# Swapping side chains on an antibody Fv against a bacterial TIR domain protein

The target was a TIR domain-containing protein from Bacillota: MVKVFLSCSSHDQTYIKYIIDDLRTLPEKYKLFYFLPPYKKDIPIDNIIERLYDIDLFILFITNNSLNSQFVQRELSQAIYLNNLNRIKEICPISLDNSIDVFKDSRIPEYIKNRIYLSESPLETVQIVRNFILNY

The starting Fv, with each chain numbered sequentially: VH: QVQLVQSGAEVKKPGASVKVSCKASGYIFTNYYINWVRQAPGQGLEWMGDISAYNGKTQYDKKFQGRVTMTRDTSISTAYMELSRLRSDDTAVYYCARDSGGLRNRLYLGVWGQGTTVTVSS VL: DIQMTQSPSFLSASVGDRVTITCRASQGISNLLAWYQQKPEKAPKRLIYATQILSSGVPSRFSGSGSGTEFTLTISSLQPEDFATYYCQQGYDGSITFGQGTKLEIK

In silico complex, binder last:
Amino acid sequence: MVKVFLSCSSHDQTYIKYIIDDLRTLPEKYKLFYFLPPYKKDIPIDNIIERLYDIDLFILFITNNSLNSQFVQRELSQAIYLNNLNRIKEICPISLDNSIDVFKDSRIPEYIKNRIYLSESPLETVQIVRNFILNY
Amino acid sequence: QVQLVQSGAEVKKPGASVKVSCKASGYIFTNYYINWVRQAPGQGLEWMGDISAYNGKTQYDKKFQGRVTMTRDTSISTAYMELSRLRSDDTAVYYCARDSGGLRNRLYLGVWGQGTTVTVSS
Amino acid sequence: DIQMTQSPSFLSASVGDRVTITCRASQGISNLLAWYQQKPEKAPKRLIYATQILSSGVPSRFSGSGSGTEFTLTISSLQPEDFATYYCQQGYDGSITFGQGTKLEIK
Repeated sequence: MVKVFLSCSSHDQTYIKYIIDDLRTLPEKYKLFYFLPPYKKDIPIDNIIERLYDIDLFILFITNNSLNSQFVQRELSQAIYLNNLNRIKEICPISLDNSIDVFKDSRIPEYIKNRIYLSESPLETVQIVRNFILNY
Repeated sequence: QVQLVQSGAEVKKPGASVKVSCKASGYIFTNYYINWVRQAPGQGLEWMGDISAYNGKTQYDKKFQGRVTMTRDTSISTAYMELSRLRSDDTAVYYCARDSGGLRNRLYLGVWGQGTTVTVSS
Repeated sequence: DIQMTQSPSFLSASVGDRVTITCRASQGISNLLAWYQQKPEKAPKRLIYATQILSSGVPSRFSGSGSGTEFTLTISSLQPEDFATYYCQQGYDGSITFGQGTKLEIK
């Protein structure tokens, strides 16, 4: 079982749901974790942060919304910590917004700046995500 | 729309230098590397090197080290390639090409300039 | 130094044919391979990157496969506009190396 966490802002849900819909064709050995409306129940952020200890792959969808999200920033900080400990095997940051200067934006930690994929379309984002997951 | 527009054709004598410009538009210039690739008449593609538009760090193919200088000016979103001590076998079309951003996408040339013909003849 | 060898160097085929071009690397390059199409007097156009990812606007008749040292570009149903020279390219060792090219002519 390969556990994949998708870190995103709920304000980007239309775009992210398009990606998730495509990922339904992944083999059953891949399990996706994400938090988008409609929510089944409230989950405290500390419970989400503890779940990251059990995650193999962490994918961050970079937008102005996600970079401004306290939940996303907390998830990212924890994923970086766990990647440095070799508990999260790989972090895949993907910028969906070509207006963001990824090297100068102070909301982006230095640790991930040289790992960022730049995507110019939802189709390209799907291809990047599938390639990242399937080649693990 | 993303594009790279290069300076015009050049005719040079052996021993001279040439400097080709590559002006970028439609994207954040500093997010990407600019590569330089040349193609002699009837020949294949030959990579010369790249430059980070962000910090100006360069990498040159061994064949061109000592003769090539790549620079950029972020205020006008323009990259430059200068080749010195020209000889007749430097006659080629010179292309600039945008690398994919970040280290994960780097090394794939998705956007190309129109090419600049440099002719070296006595 | 990673060398990229394409085969065939020259290919003649008819509209509607399935065409395959092979690229071999002198050492393993993982999936770090791209394919380019170049028409006469034009800049190259990237068709595929990371072995199998189609560039935006590239028709679905183009596909890529392979890993390690052996890679293929396939055109499932050749069209008249596919007359061009095709190049593979590695980016594994921090530098870029192109194959020598495959010239595809329409019969």

All structures and binding changes described here came from a computational model, and none was observed in an experiment.

## VH CDR2 and CDR3

The first variant, VH Y54M, had lower predicted affinity than the starting design. VH Tyr54, in CDR2, had rested against Phe103 in a target loop, whereas the methionine variant could not be placed with confidence. A flexible chain was probably a poor substitute for tyrosine's flat, hydroxyl-tipped ring.

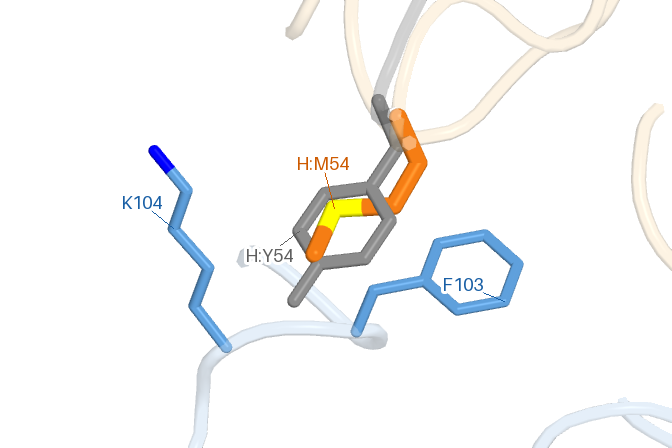
VH Y54M beside target Phe103 and Lys104, with the old side chain in gray, the new one in orange and target residues in blue. Dashes in these pictures mark polar contacts in a single prediction; the discussion ignores those that don't recur across predictions.

VH L103A, in CDR3, had a positive predicted effect and became the current lead. Leucine had packed against target Asn114. Alanine kept that contact and added a backbone-to-backbone hydrogen bond with target Ile116. The smaller side chain may have let the two main chains come close enough to pair, so that removing atoms added an interaction.

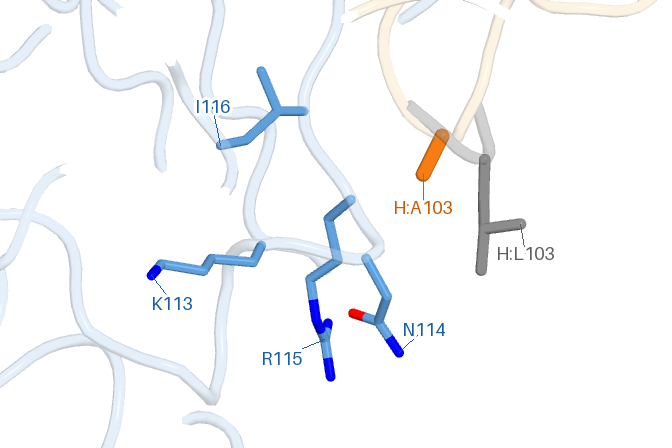
VH L103A with target Lys113, Asn114, Arg115 and Ile116.

With VH R98Y+R104E, predicted affinity was far lower. In the current lead, VH Arg98 formed a salt bridge with target Glu120, and VH Arg104 lay against target Arg115 and Tyr117. The variant gave no reliable pose. Removing two positive charges from CDR3 and adding a negative one plausibly suited the acidic Glu120 region badly, but neither swap could be blamed individually.

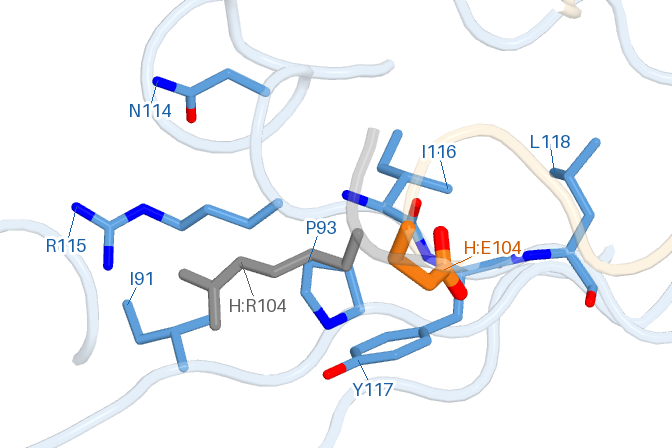
VH R104E, laid onto the earlier design's pose, near target Arg115, Ile116 and Tyr117.

## The VH loops around target Phe103

The predicted effect of VH T30L+Y54F was strongly negative. VH Thr30, in CDR1, had made a hydrogen bond to target Asp101, while leucine, whose side chain cannot do so, leaned on target Lys104. Phenylalanine at VH 54 touched target Phe103 and Lys104, as tyrosine did in the current lead. Each swap removed a hydroxyl beside a loop bearing charged residues, and either loss could have mattered.

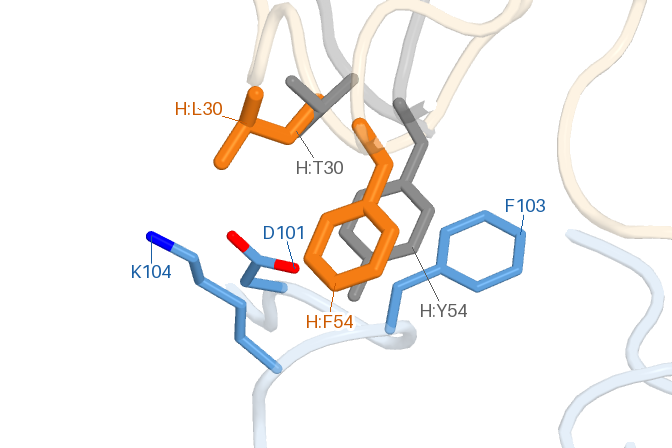
VH T30L+Y54F with target Asp101, Phe103 and Lys104.

VH Y54I gave much lower predicted affinity. Where tyrosine had met target Phe103 and Lys104, there was no longer a trustworthy arrangement to inspect. Isoleucine, like methionine, is hydrophobic, so a greasy side chain alone seemed insufficient here.

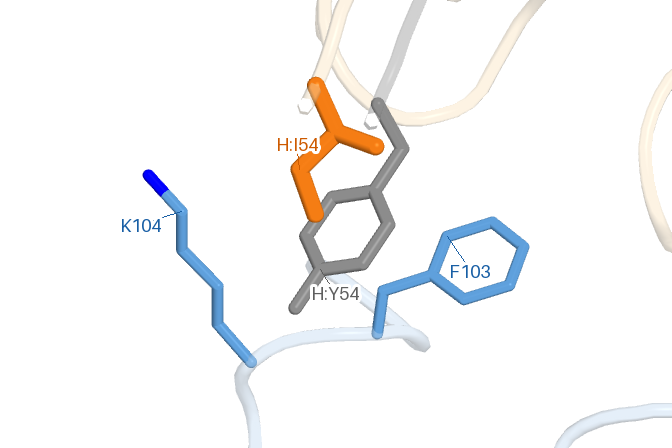
VH Y54I next to target Phe103 and Lys104.

In CDR3, VH G102K had a large negative predicted effect. The glycine had only grazed target Phe103, Ile116 and Leu118, and the lysine variant found no convincing pose. Light contact need not mean spare room: a long, charged side chain was probably hard to fit among these hydrophobic residues.

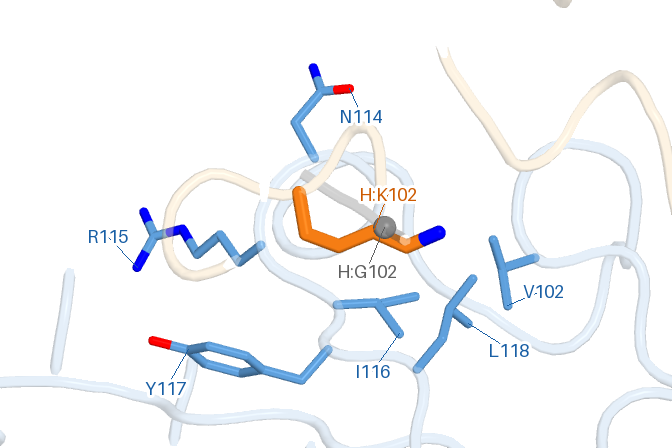
VH G102K with target Val102 and the stretch from Asn114 to Leu118.

Tried alone, VH Y54F lowered predicted affinity. The ring still packed against target Phe103 and Lys104, and VL Tyr49 even gained a hydrogen bond to target Glu124, so the contacts did not explain the loss. Tyrosine's hydroxyl apparently contributed something. The drop was milder than for VH T30L+Y54F, suggesting that the leucine had carried a cost of its own.

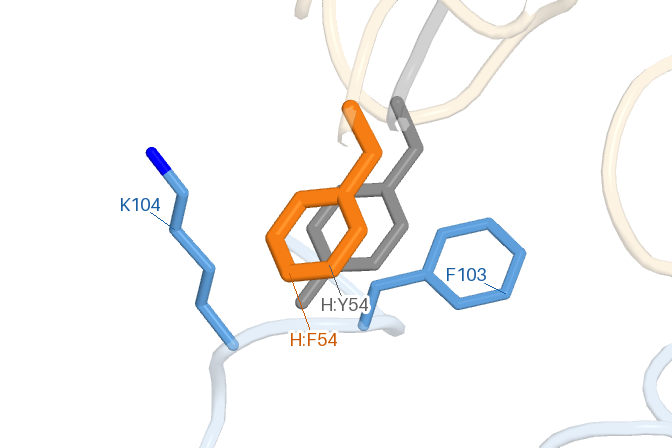
VH Y54F alongside target Phe103 and Lys104.

## VH CDR3 and the VL framework, from target Leu118 to Glu124

Predicted affinity was far lower for VH R98Y + VL Y49G. The first swap removed the arginine that paired with target Glu120, and the second removed a framework tyrosine that brushed Glu124 on a target helix. No dependable pose emerged. Both variants containing VH R98Y fared badly, which cast suspicion on it without isolating it. Losing the VL ring might also have left nearby loops less well supported.

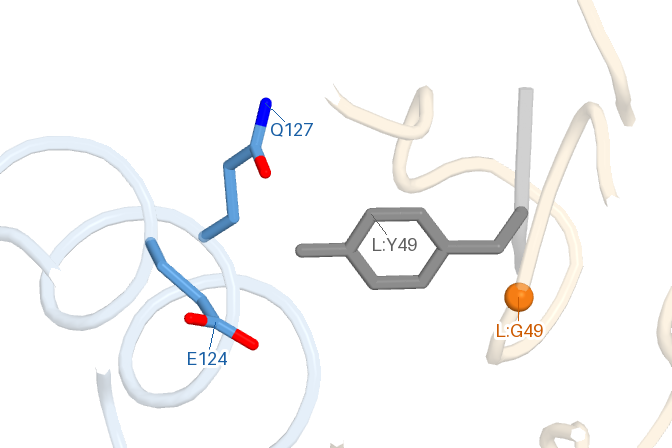
VL Y49G opposite target Glu124 and Gln127.

For VH G101V, the predicted effect was sharply negative, leaving the VH L103A design as the current lead. VH Gly101 had made only glancing contact with Leu118 on a target strand, and the valine variant's placement was uncertain. As at neighboring VH Gly102, the loop may have needed glycine's small size or its unusual backbone freedom.

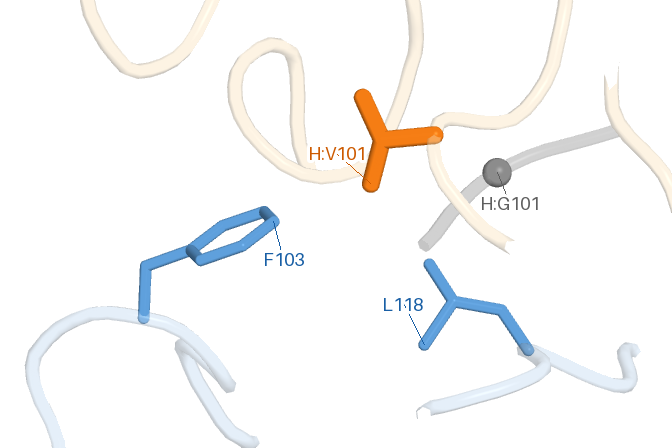
VH G101V, laid onto the earlier design's pose, with target Phe103 and Leu118.

## The CDR1 loops and VL CDR2

VH T30R + VL S30G had higher predicted affinity, and both swaps joined VH L103A in the current lead. Arginine replaced threonine's hydrogen bond to target Asp101 with a salt bridge. It also packed against target Lys104, despite bringing two positive charges close together. VL position 30 had no consistent contact with the target before or after. The salt bridge was therefore a plausible explanation, although the two swaps were never tested separately.

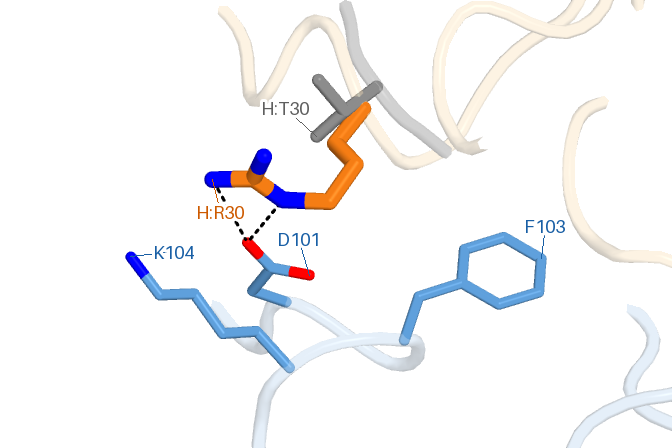
VH T30R with target Asp101, Phe103 and Lys104.

VL I53Y, in CDR2, left predicted affinity much lower than that of the current lead. Isoleucine had sat against Leu123 and Glu124 on the target helix, but tyrosine contacted target Gln127 instead. VL Asn31 also lost its hydrogen bond to target Gln127, and VL Arg46 lost its salt bridge to target Glu120. The larger ring seemed to disturb how VL as a whole met the target.

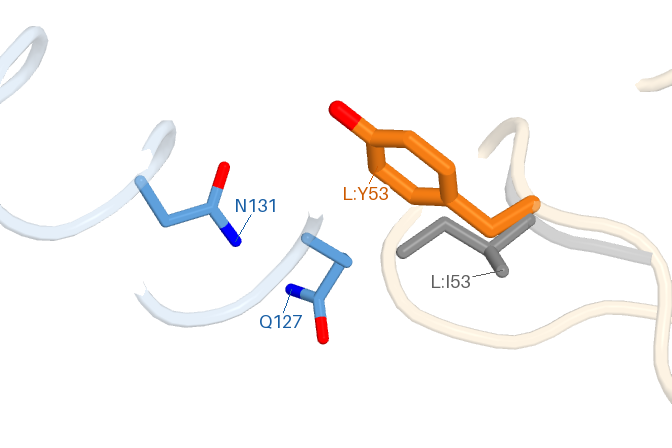
VL I53Y, with the old binder laid onto the new pose, near target Gln127 and Asn131.

## VH CDR1 and CDR3

The pair VH I28T+A103L had a strongly negative predicted effect. VH Ile28 had covered target Ser99, Ile100 and Asp101, while VH Ala103 touched target Asn114 and made the backbone bond to Ile116. The variant could not be positioned reliably. Restoring leucine undid an earlier favorable swap, and the smaller, more polar threonine may have added to the loss, though its share was unknown.

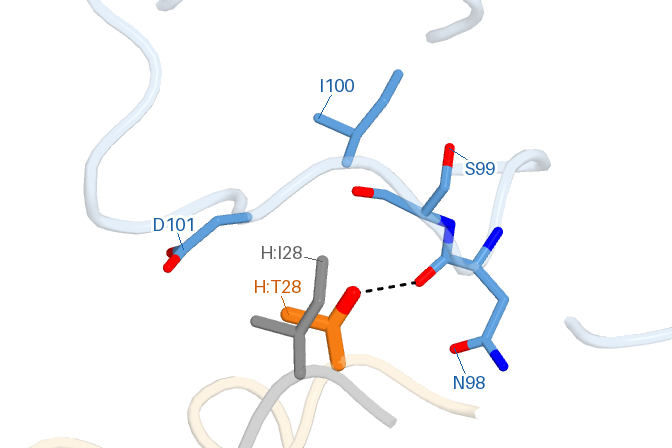
VH I28T beside the target loop from Asn98 to Asp101.

VH A103I+R106W also came out far lower in predicted affinity, without a credible pose. Isoleucine branches close to the backbone and might have obstructed the pairing with target Ile116, consistent with alanine's advantage over leucine. VH Arg106 had no persistent target contact in the current lead, but trading its charge for a bulky ring could still have altered CDR3.

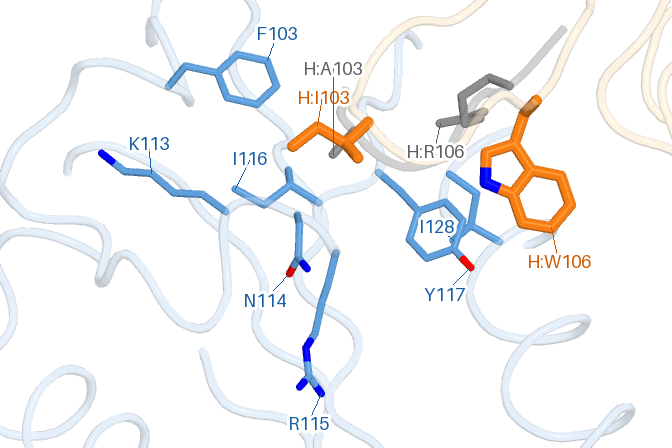
VH A103I+R106W with target residues including Asn114, Ile116, Tyr117 and Ile128.

With VH N31L, predicted affinity was higher, and the swap was carried forward. Asparagine had hydrogen-bonded to the backbone of target Ile100 and Val102 and touched Leu118. Leucine gave up those bonds and packed against target Asp101, Phe103 and Leu118. Elsewhere, VL Tyr49 gained packing and a hydrogen bond with target Glu120, while VH Arg98 lost its salt bridge to that residue and VH Ile28 lost contact with target Ile100. Covering the hydrophobic Phe103 and Leu118 may have outweighed the lost polar bonds, though the wider rearrangement could also have contributed.

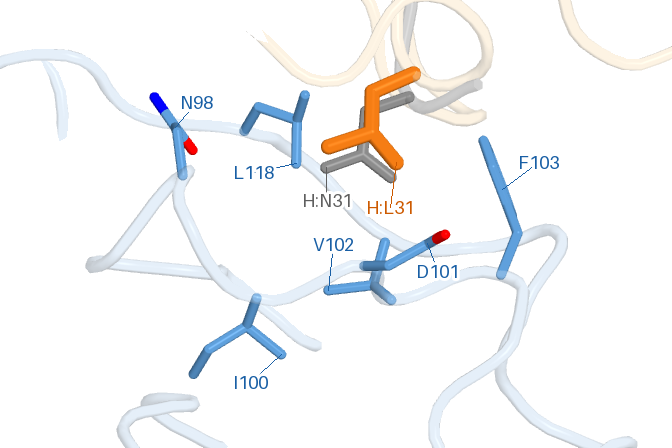
VH N31L among target Ile100, Asp101, Val102, Phe103 and Leu118.

## The whole interface

The best design overall combined VH T30R+N31L+L103A with VL S30G. Its predicted affinity was far higher than the starting design's, and its interface was modelled with confidence.

Its sequence: VH: QVQLVQSGAEVKKPGASVKVSCKASGYIFRLYYINWVRQAPGQGLEWMGDISAYNGKTQYDKKFQGRVTMTRDTSISTAYMELSRLRSDDTAVYYCARDSGGARNRLYLGVWGQGTTVTVSS VL: DIQMTQSPSFLSASVGDRVTITCRASQGIGNLLAWYQQKPEKAPKRLIYATQILSSGVPSRFSGSGSGTEFTLTISSLQPEDFATYYCQQGYDGSITFGQGTKLEIK

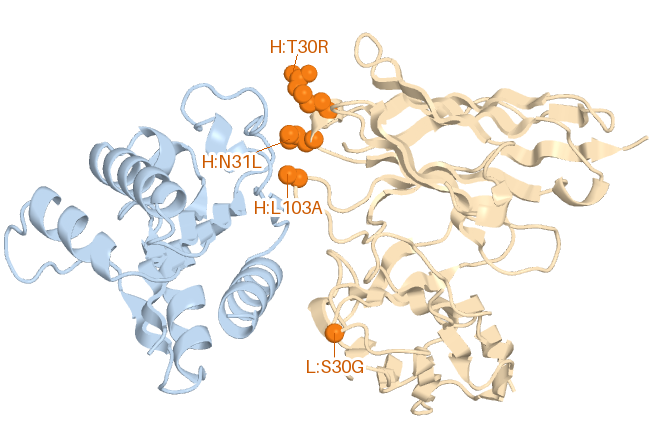
The final complex, with the target in pale blue, the binder in pale orange and the side chains that differ from the start as orange spheres.

Along the target loop from Ser99 to Lys104, the predictions favored hydrophobic packing with a few polar groups. That meant leucine at VH 31, against target Phe103 and nearby Leu118, and tyrosine at VH 54, which outperformed methionine, isoleucine and phenylalanine. Isoleucine at VH 28 and an arginine at VH 30 facing target Asp101 were also favored, though only on the evidence of paired swaps.

Along target Asn114 to Leu118, they favored small residues in VH CDR3: glycines at 101 and 102, and alanine at 103, whose backbone paired with target Ile116. In the final model, VH Arg104 also bonded to that backbone, and VH Arg106 reached target Glu124 with a salt bridge. Around target Glu120 and the following helix, VL supplied a positive charge at Arg46, hydrogen bonds from Asn31 and Tyr49, and a compact hydrophobic side chain at Ile53.

The predictions argued against adding bulk at VH 101 to 103, replacing VH Tyr54, or putting tyrosine at VL 53. They also disfavored every variant that removed a VH CDR3 arginine, although each of those carried a second swap.